A binder for this site had to cover an awkward mixture of chemistry: exposed aromatic rings, charges of both signs, and a glycine-rich turn that offered mostly backbone. Burying such a surface strips water from polar groups, which then need new partners. The target was a DUF1801 domain-containing protein from Nocardia cyriacigeorgica, and the binder an 87-residue minibinder. All structures and binding outcomes here were predicted by computation, not measured in an assay.

Target sequence: MTAKPTTVDTYIAGFPDDVRPVLNGLRATIRATLPDAEETIRYDIPTYRLHDHNVVHFAGWKHHISLYPVPEGDAELTRALARYQTGKGTLKFPLGEPIPEELIIRIVTLLAER

Starting binder: MSIKNKIYYALFEILLIAKADKNMSDKKAEKLIKKGFKKLDKLSIKEQIEVVENLILDVDSMKEGLDHLKAIDKALKEKLKELKKKQ

Predicted complex (target, then binder):
């Protein structure tokens, strides 16, 4: 059994060369948005924590990146998230298209405010 | 954040715990989510239904190939049926 990652660095290192830049880009966006958050691993995935609670998680998959959870927001945000949302609490972003950085910033900001 | 949403997110974290633990037994997974159902008691029946329906949608996206997540799905569906009788 392969050892589970204990850092986001080791988590991302486990992905193919063409996926790592996408994950590192998402990581950088989250870190820039939440400079005071603790970066760690929970549930075997990258996790960002503030004030003893989990703010946001992300995970890499074969064909997409997922982000958890989904923030509450106005109708405009709900429409912007609709194409990415699976279930109530999961956003999936296809690797075959650019990750929408401005939307990620908005998602992460709202999650930190809860 | 509303009490309904706080309770939803607490139960959603149970789904993440179960997804991470590939070796969790069906019985342990069922027990875990049923313990979480006690948090629903603070909500109206309508709100409990909404939370459980949303969790069913979430587990559907997670359960492929994981028997213990299918056990959670079953427990959620049984809870939904029970709640709808009270409506």

The binder faced the target mainly with helices 1 and 3. Each trial modified the template, meaning the best design so far.

## Trial 1

Binder phenylalanine 12, which lay against target Tyr68 and Gly89, went to aspartate. Asparagine 54, beside target Lys88, went to glutamate, and serine 61, grazing target Thr86 and Thr90, to aspartate. The variant scored far below the template and had no reliable pose. Replacing a buried ring with a charge was a plausible cause, though not an isolated one.

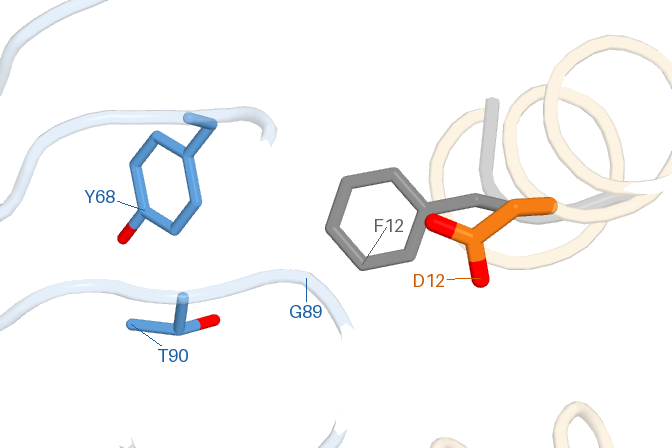
Phenylalanine 12 to aspartate, overlaid on the template's pose near target Tyr68 and Gly89, with the old side chain gray, the new orange and target residues blue. The close-ups each come from a single predicted structure, whose polar contacts are dashed; the text counts only contacts that most of the models share.

## Trial 2

Glutamate 13 to leucine and isoleucine 17 to phenylalanine changed two binder contacts with target Tyr43. Aspartate 58 to tyrosine replaced a side chain hydrogen-bonded to the backbone of target Lys88 and Gly89. The calculation strongly disfavored the set, and placement became uncertain. Lost hydrogen bonds on both helices may have contributed.

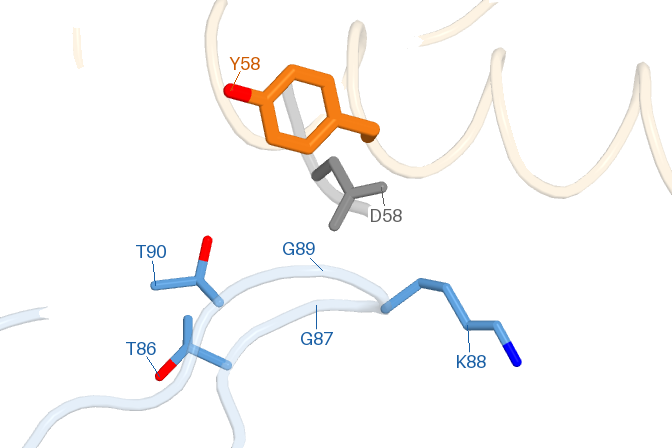
Aspartate 58 to tyrosine, overlaid on the template's pose beside target Thr86 through Thr90.

## Trial 3

The substitutions were methionine 1 to tyrosine, against target Arg114; leucine 57 to phenylalanine, just reaching target Gly87; and aspartate 58 to glutamate, at the target's Lys88–Gly89 turn. This was a much poorer predicted binder, without a dependable pose. Glutamate kept the charge, but its extra methylene may have overshot the backbone.

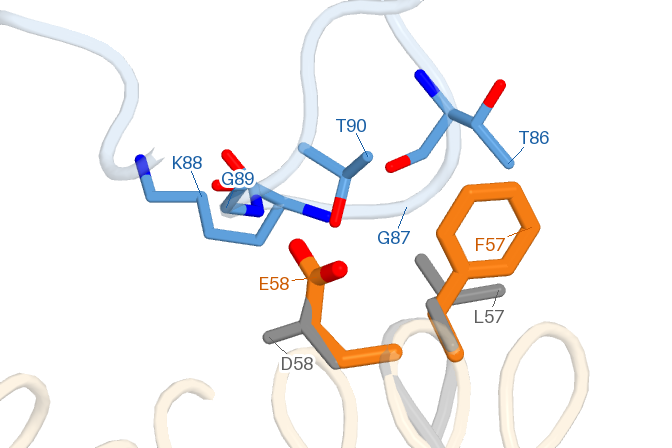
Aspartate 58 to glutamate and leucine 57 to phenylalanine, overlaid near target Gly87, Lys88 and Gly89.

## Trial 4

Binder asparagine 5, hydrogen-bonded to target Glu72, became aspartate, as did serine 61, near target Thr86 and Thr90. The pair scored level with the template and was not kept. Asp61 hydrogen-bonded to target His64, Ser66 and Tyr68 and formed a salt bridge with Lys92. Asp5 paired with target Lys88 but sat near Glu72, so repulsion may have offset the gains.

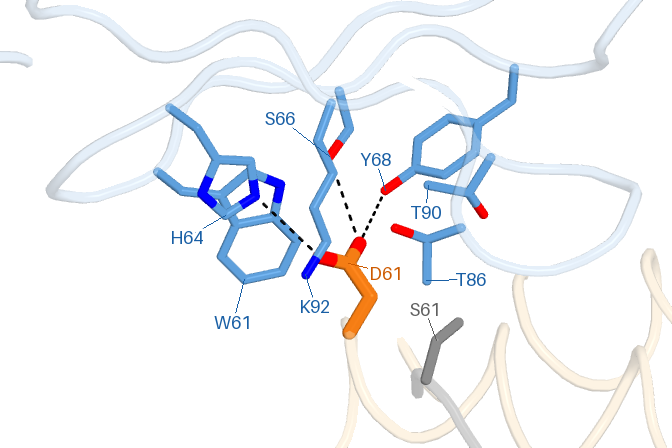
Serine 61 to aspartate among target His64, Ser66, Tyr68 and Lys92.

## Trial 5

Phenylalanine 12 to lysine altered the binder's contact with target Tyr68 and Gly89, while asparagine 54 to glutamine lengthened a neighbor of target Lys88. The result fell far below the template, with no trustworthy pose. A flexible, charged chain was probably a poor replacement for a flat ring.

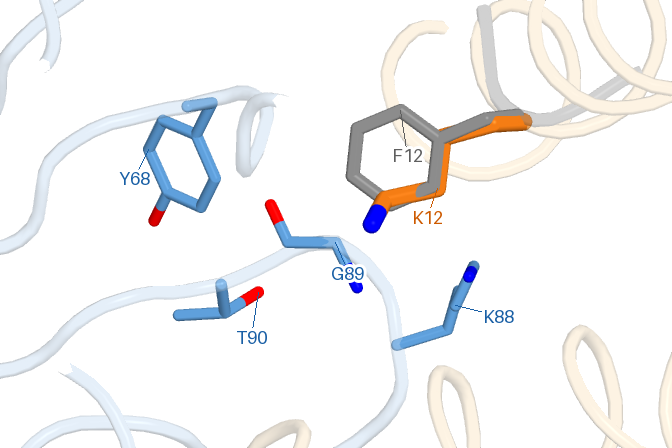
Phenylalanine 12 to lysine, overlaid near target Tyr68 and Gly89.

## Trial 6

Asparagine 5, the partner of target Glu72, went to arginine; asparagine 23, a loop residue without steady contact, to leucine; and aspartate 58, at the target turn, to glutamine. The calculation heavily disfavored them and settled on no pose. Glutamine's greater length and missing charge could both have mattered.

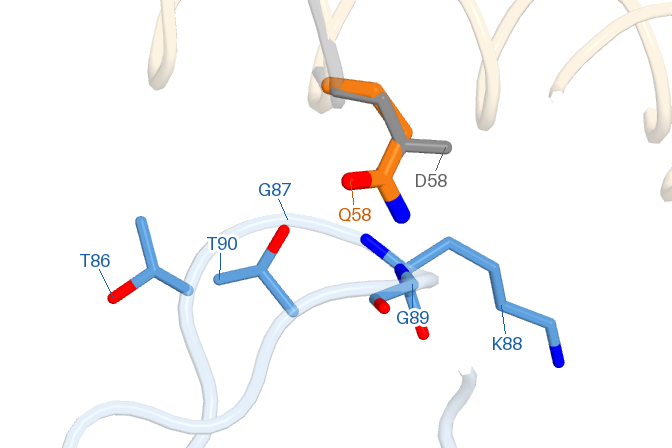
Aspartate 58 to glutamine, overlaid near target Lys88 and Gly89.

## Trial 7

Binder tyrosine 9 rested on target Pro69 and Arg114 and hydrogen-bonded to the Val70 backbone. Changing it to phenylalanine gave a poorer predicted binder whose placement was uncertain. Only the hydroxyl had been removed, suggesting that this group helped to position helix 1.

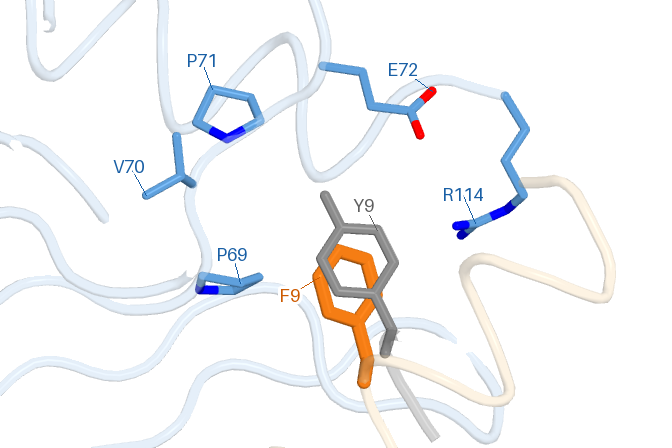
Tyrosine 9 to phenylalanine near target Pro69, Val70 and Arg114.

## Trial 8

Glutamate 13 to leucine was tested alone, replacing a side chain that both touched and hydrogen-bonded to target Tyr43. It scored below the template, and no reliable pose emerged. Leucine can cover a ring but cannot accept a hydrogen bond, which probably explained the loss.

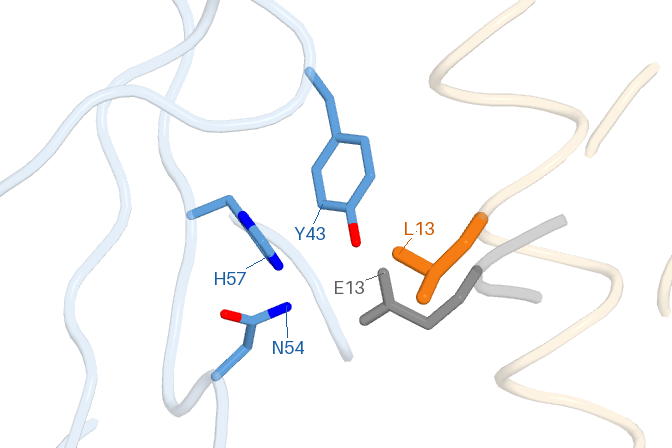
Glutamate 13 to leucine near target Tyr43, Asn54 and His57.

## Trial 9

Three binder residues changed: asparagine 5 to serine by target Glu72, phenylalanine 12 to tyrosine over target Tyr68 and Gly89, and asparagine 54 to glutamine by target Lys88. Predicted binding was far poorer, and the pose doubtful. An added hydroxyl may have lacked room or a partner, although the glutamine was shared with trial 5 and equally suspect.

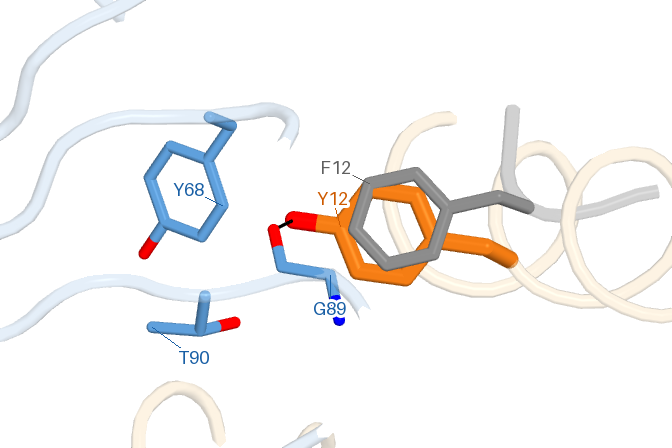
Phenylalanine 12 to tyrosine near target Tyr68, Gly89 and Thr90.

## Trial 10

Methionine 1, on target Arg114, became proline. Tyrosine 8 and aspartate 58, which each touched target Lys88 and hydrogen-bonded to the Gly89 backbone, both became phenylalanine. The variant scored far below the template and could not be placed confidently. Together, the substitutions removed two polar partners of the same turn, a likely cost.

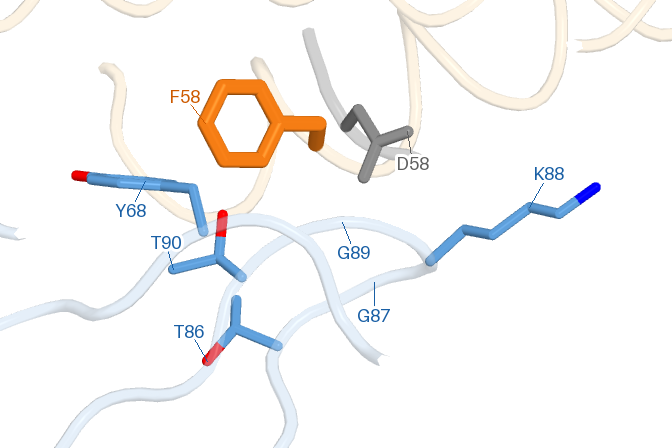
Aspartate 58 to phenylalanine near target Tyr68, Lys88 and Gly89.

## Trial 11

Methionine 1 to glutamate put an acid where the binder's terminus touched target Arg114. The calculation was indifferent, and the template stood. Glu1 formed a salt bridge with that arginine, but binder Tyr9 and Asp58 each lost a hydrogen bond to target backbone. An exposed ion pair competes with water and may have added little.

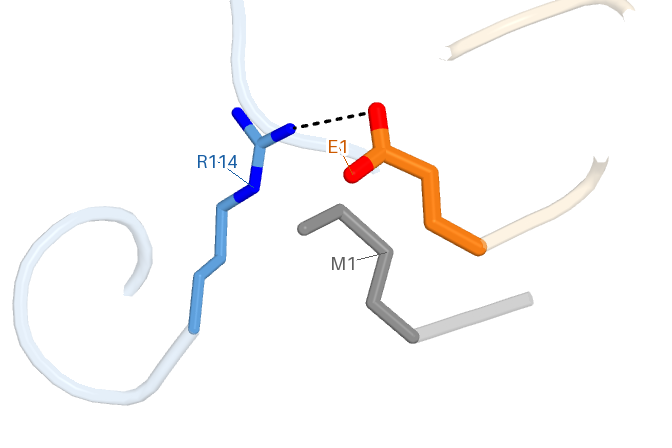
Methionine 1 to glutamate beside target Arg114.

## Trial 12

Aspartate 58 to glutamate, at the target turn, accompanied serine 61 to alanine, at the edge of target Thr86 and Thr90. The pair was disfavored and gave no dependable pose. Since the serine had made so little contact, the longer acid was the likelier cause.

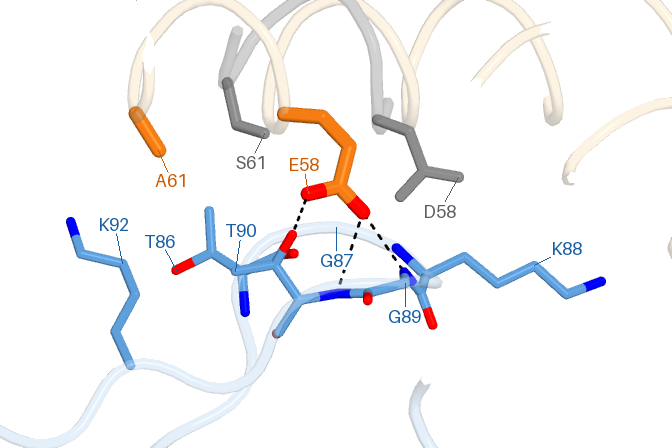
Aspartate 58 to glutamate and serine 61 to alanine near target Lys88, Gly89 and Thr90.

## Trial 13

Tyrosine 8 to glutamine and aspartate 58 to tryptophan changed two partners of target Lys88 and Gly89; isoleucine 17 to methionine changed one of target Tyr43. A much poorer predicted binder resulted, with its position unresolved. A bulky indole probably suited the turn less than a compact carboxylate.

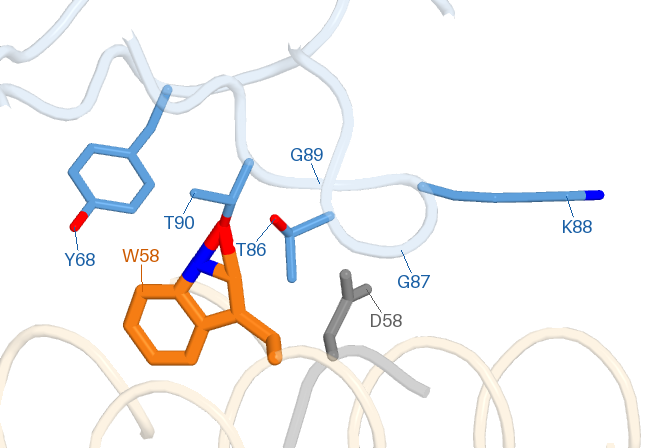
Aspartate 58 to tryptophan near target Tyr68, Lys88 and Gly89.

## Trial 14

Asparagine 5 to aspartate, by target Glu72, and serine 61 to aspartate, by target Thr86 and Thr90, returned with alanine 20 to glycine, which removed a methyl resting on target Tyr43. This design scored above the template and replaced it. Asp5 again paired with target Lys88, and Asp61 with Lys92, while also hydrogen-bonding to His64, Ser66 and Tyr68. Gly20 only brushed the target. It was the sole difference from trial 4, but its contacts did not explain the gain.

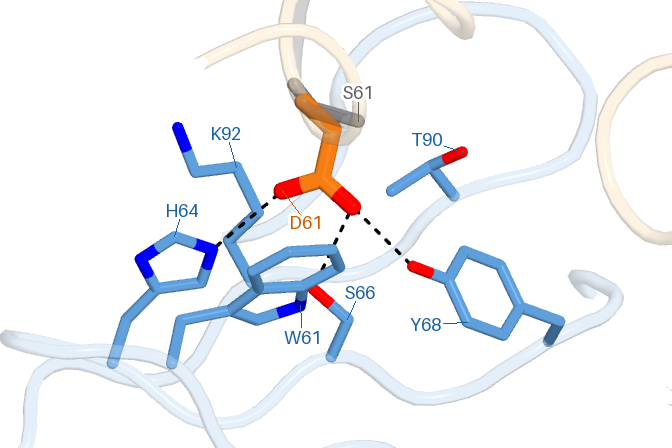
Serine 61 to aspartate near target His64, Ser66, Tyr68 and Lys92, with the earlier binder superimposed.

## Trial 15

Tyrosine 9, now against target Pro69 and Lys88, went to histidine. Phenylalanine 12, on target Tyr68 and Gly89, went to leucine, and aspartate 58, hydrogen-bonded to target Gly89 and Thr90, to alanine. The calculation strongly disfavored the combination and found no convincing pose. Reduced ring surface and lost hydrogen bonds were both plausible causes.

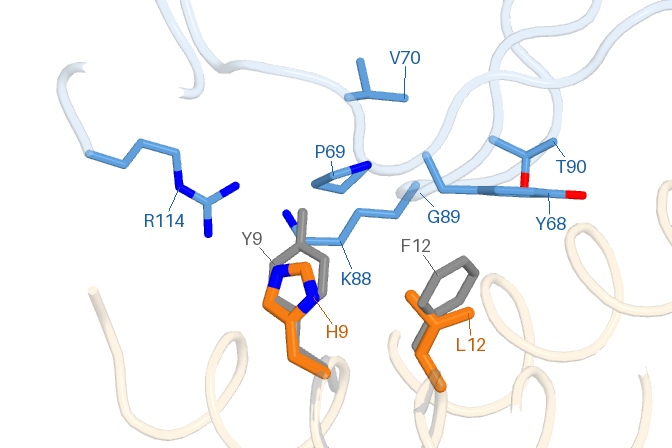
Tyrosine 9 to histidine and phenylalanine 12 to leucine, overlaid near target Tyr68, Pro69 and Gly89.

## Trial 16

Aspartates 5 and 61, paired with target Lys88 and Lys92 respectively, each became glutamate. Leucine 16, against target Tyr43 and Tyr68, became arginine. The variant fell far below the template, its pose uncertain. Either longer acids or a charge between the rings could have been responsible.

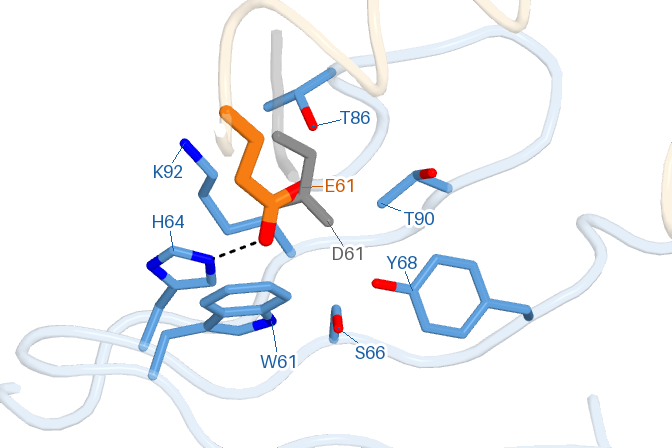
Aspartate 61 to glutamate near target His64, Ser66, Tyr68 and Lys92.

## Trial 17

Binder tyrosine 8, which lay on target Lys88 and Gly89 and hydrogen-bonded to the latter's backbone, was changed to phenylalanine. It was a better predicted binder and became the template. The ring kept both contacts, and binder Asp58 settled against target Gly89. Unlike its counterpart at position 9, this hydroxyl was dispensable, perhaps because its bond did not repay the cost of leaving water.

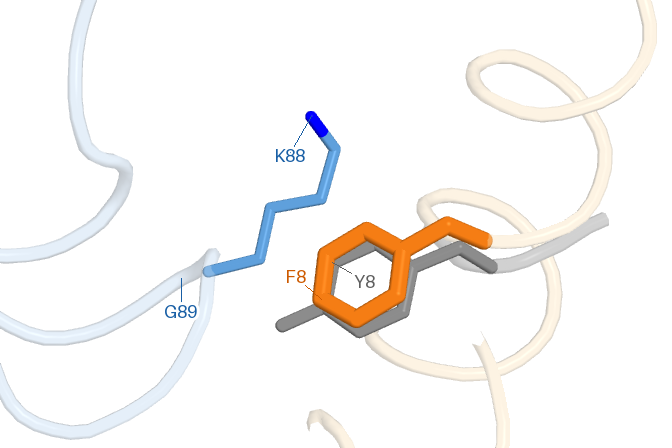
Tyrosine 8 to phenylalanine beside target Lys88 and Gly89.

## Trial 18

Aspartate 58 to serine shortened a side chain that hydrogen-bonded to the backbone of target Lys88, Gly89 and Thr90, and to the Thr90 side chain. This single substitution scored far below the template. Ser58 scarcely reached target Gly89, and those bonds vanished. A carboxylate can accept several hydrogen bonds at once, which a short, neutral hydroxyl apparently could not match.

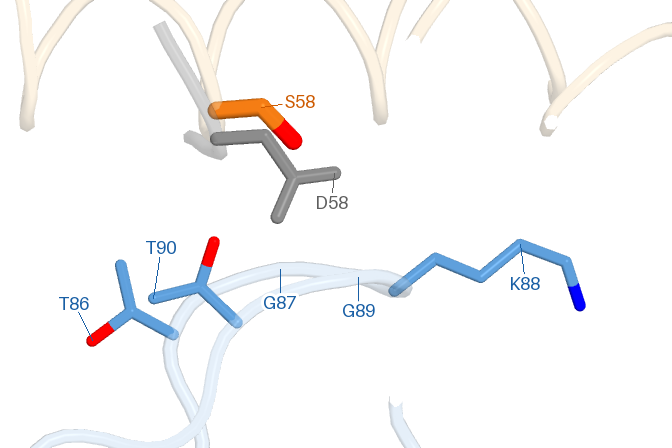
Aspartate 58 to serine beside target Lys88, Gly89 and Thr90.

## Trial 19

Methionine 1, by now only skimming target Arg114, went to serine, and valine 59, with no steady target contact, to isoleucine. The calculation favored the pair, and both were kept. Ser1 grazed target Glu72, while Ile59 stayed out of the interface. Binder Asp61 gained contact with target Trp61 but lost its bond to Ser66. These shifts offered no clear explanation, and neither substitution could be credited alone.

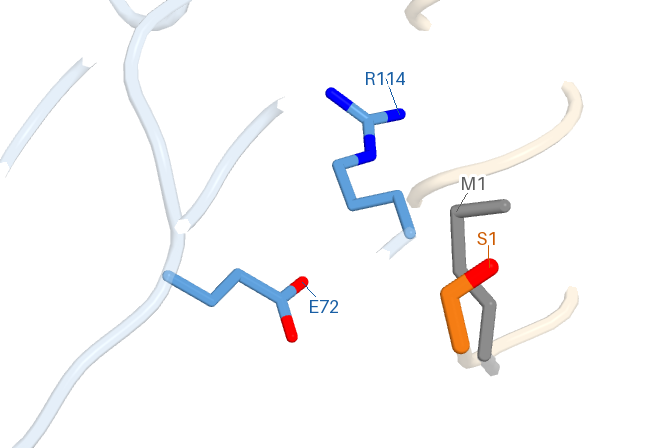
Methionine 1 to serine near target Glu72 and Arg114.

## The resulting design

Trial 19 gave the best design, carrying Ser1, Asp5, Phe8, Gly20, Ile59 and Asp61. It scored far above the start, with a confidently modelled interface.

Final binder: SSIKDKIFYALFEILLIAKGDKNMSDKKAEKLIKKGFKKLDKLSIKEQIEVVENLILDIDDMKEGLDHLKAIDKALKEKLKELKKKQ

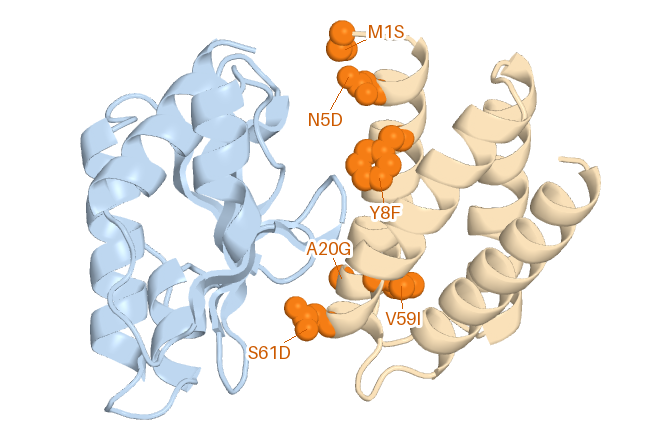
The final complex, with the target pale blue, the binder pale orange and the substituted side chains as orange spheres.

Above all, the predictions favored aspartate at binder position 58, where it fitted the backbone of the target's Lys88–Thr90 turn. Every variant that replaced it scored lower, although only serine was tested alone. On helix 1, they favored phenylalanine at 8 against target Lys88 and Gly89, tyrosine at 9 toward Pro69 and Val70, and glutamate at 13 as a hydrogen-bond partner for Tyr43.

Support was less direct for binder Phe12 on target Tyr68, Leu16 and Ile17 on Tyr43, and Asn54 on Lys88, since these were only changed in combinations. Aspartates at binder positions 5 and 61 complemented target Lys88 and Lys92, but were favored only once Gly20 joined them.

The predictions argued against resizing Asp58, removing the polar groups of Tyr9 or Glu13, and, more tentatively, putting charges in place of Phe12 or Leu16. They favored flat, nonpolar contacts alongside acids of just the length needed to reach their partners.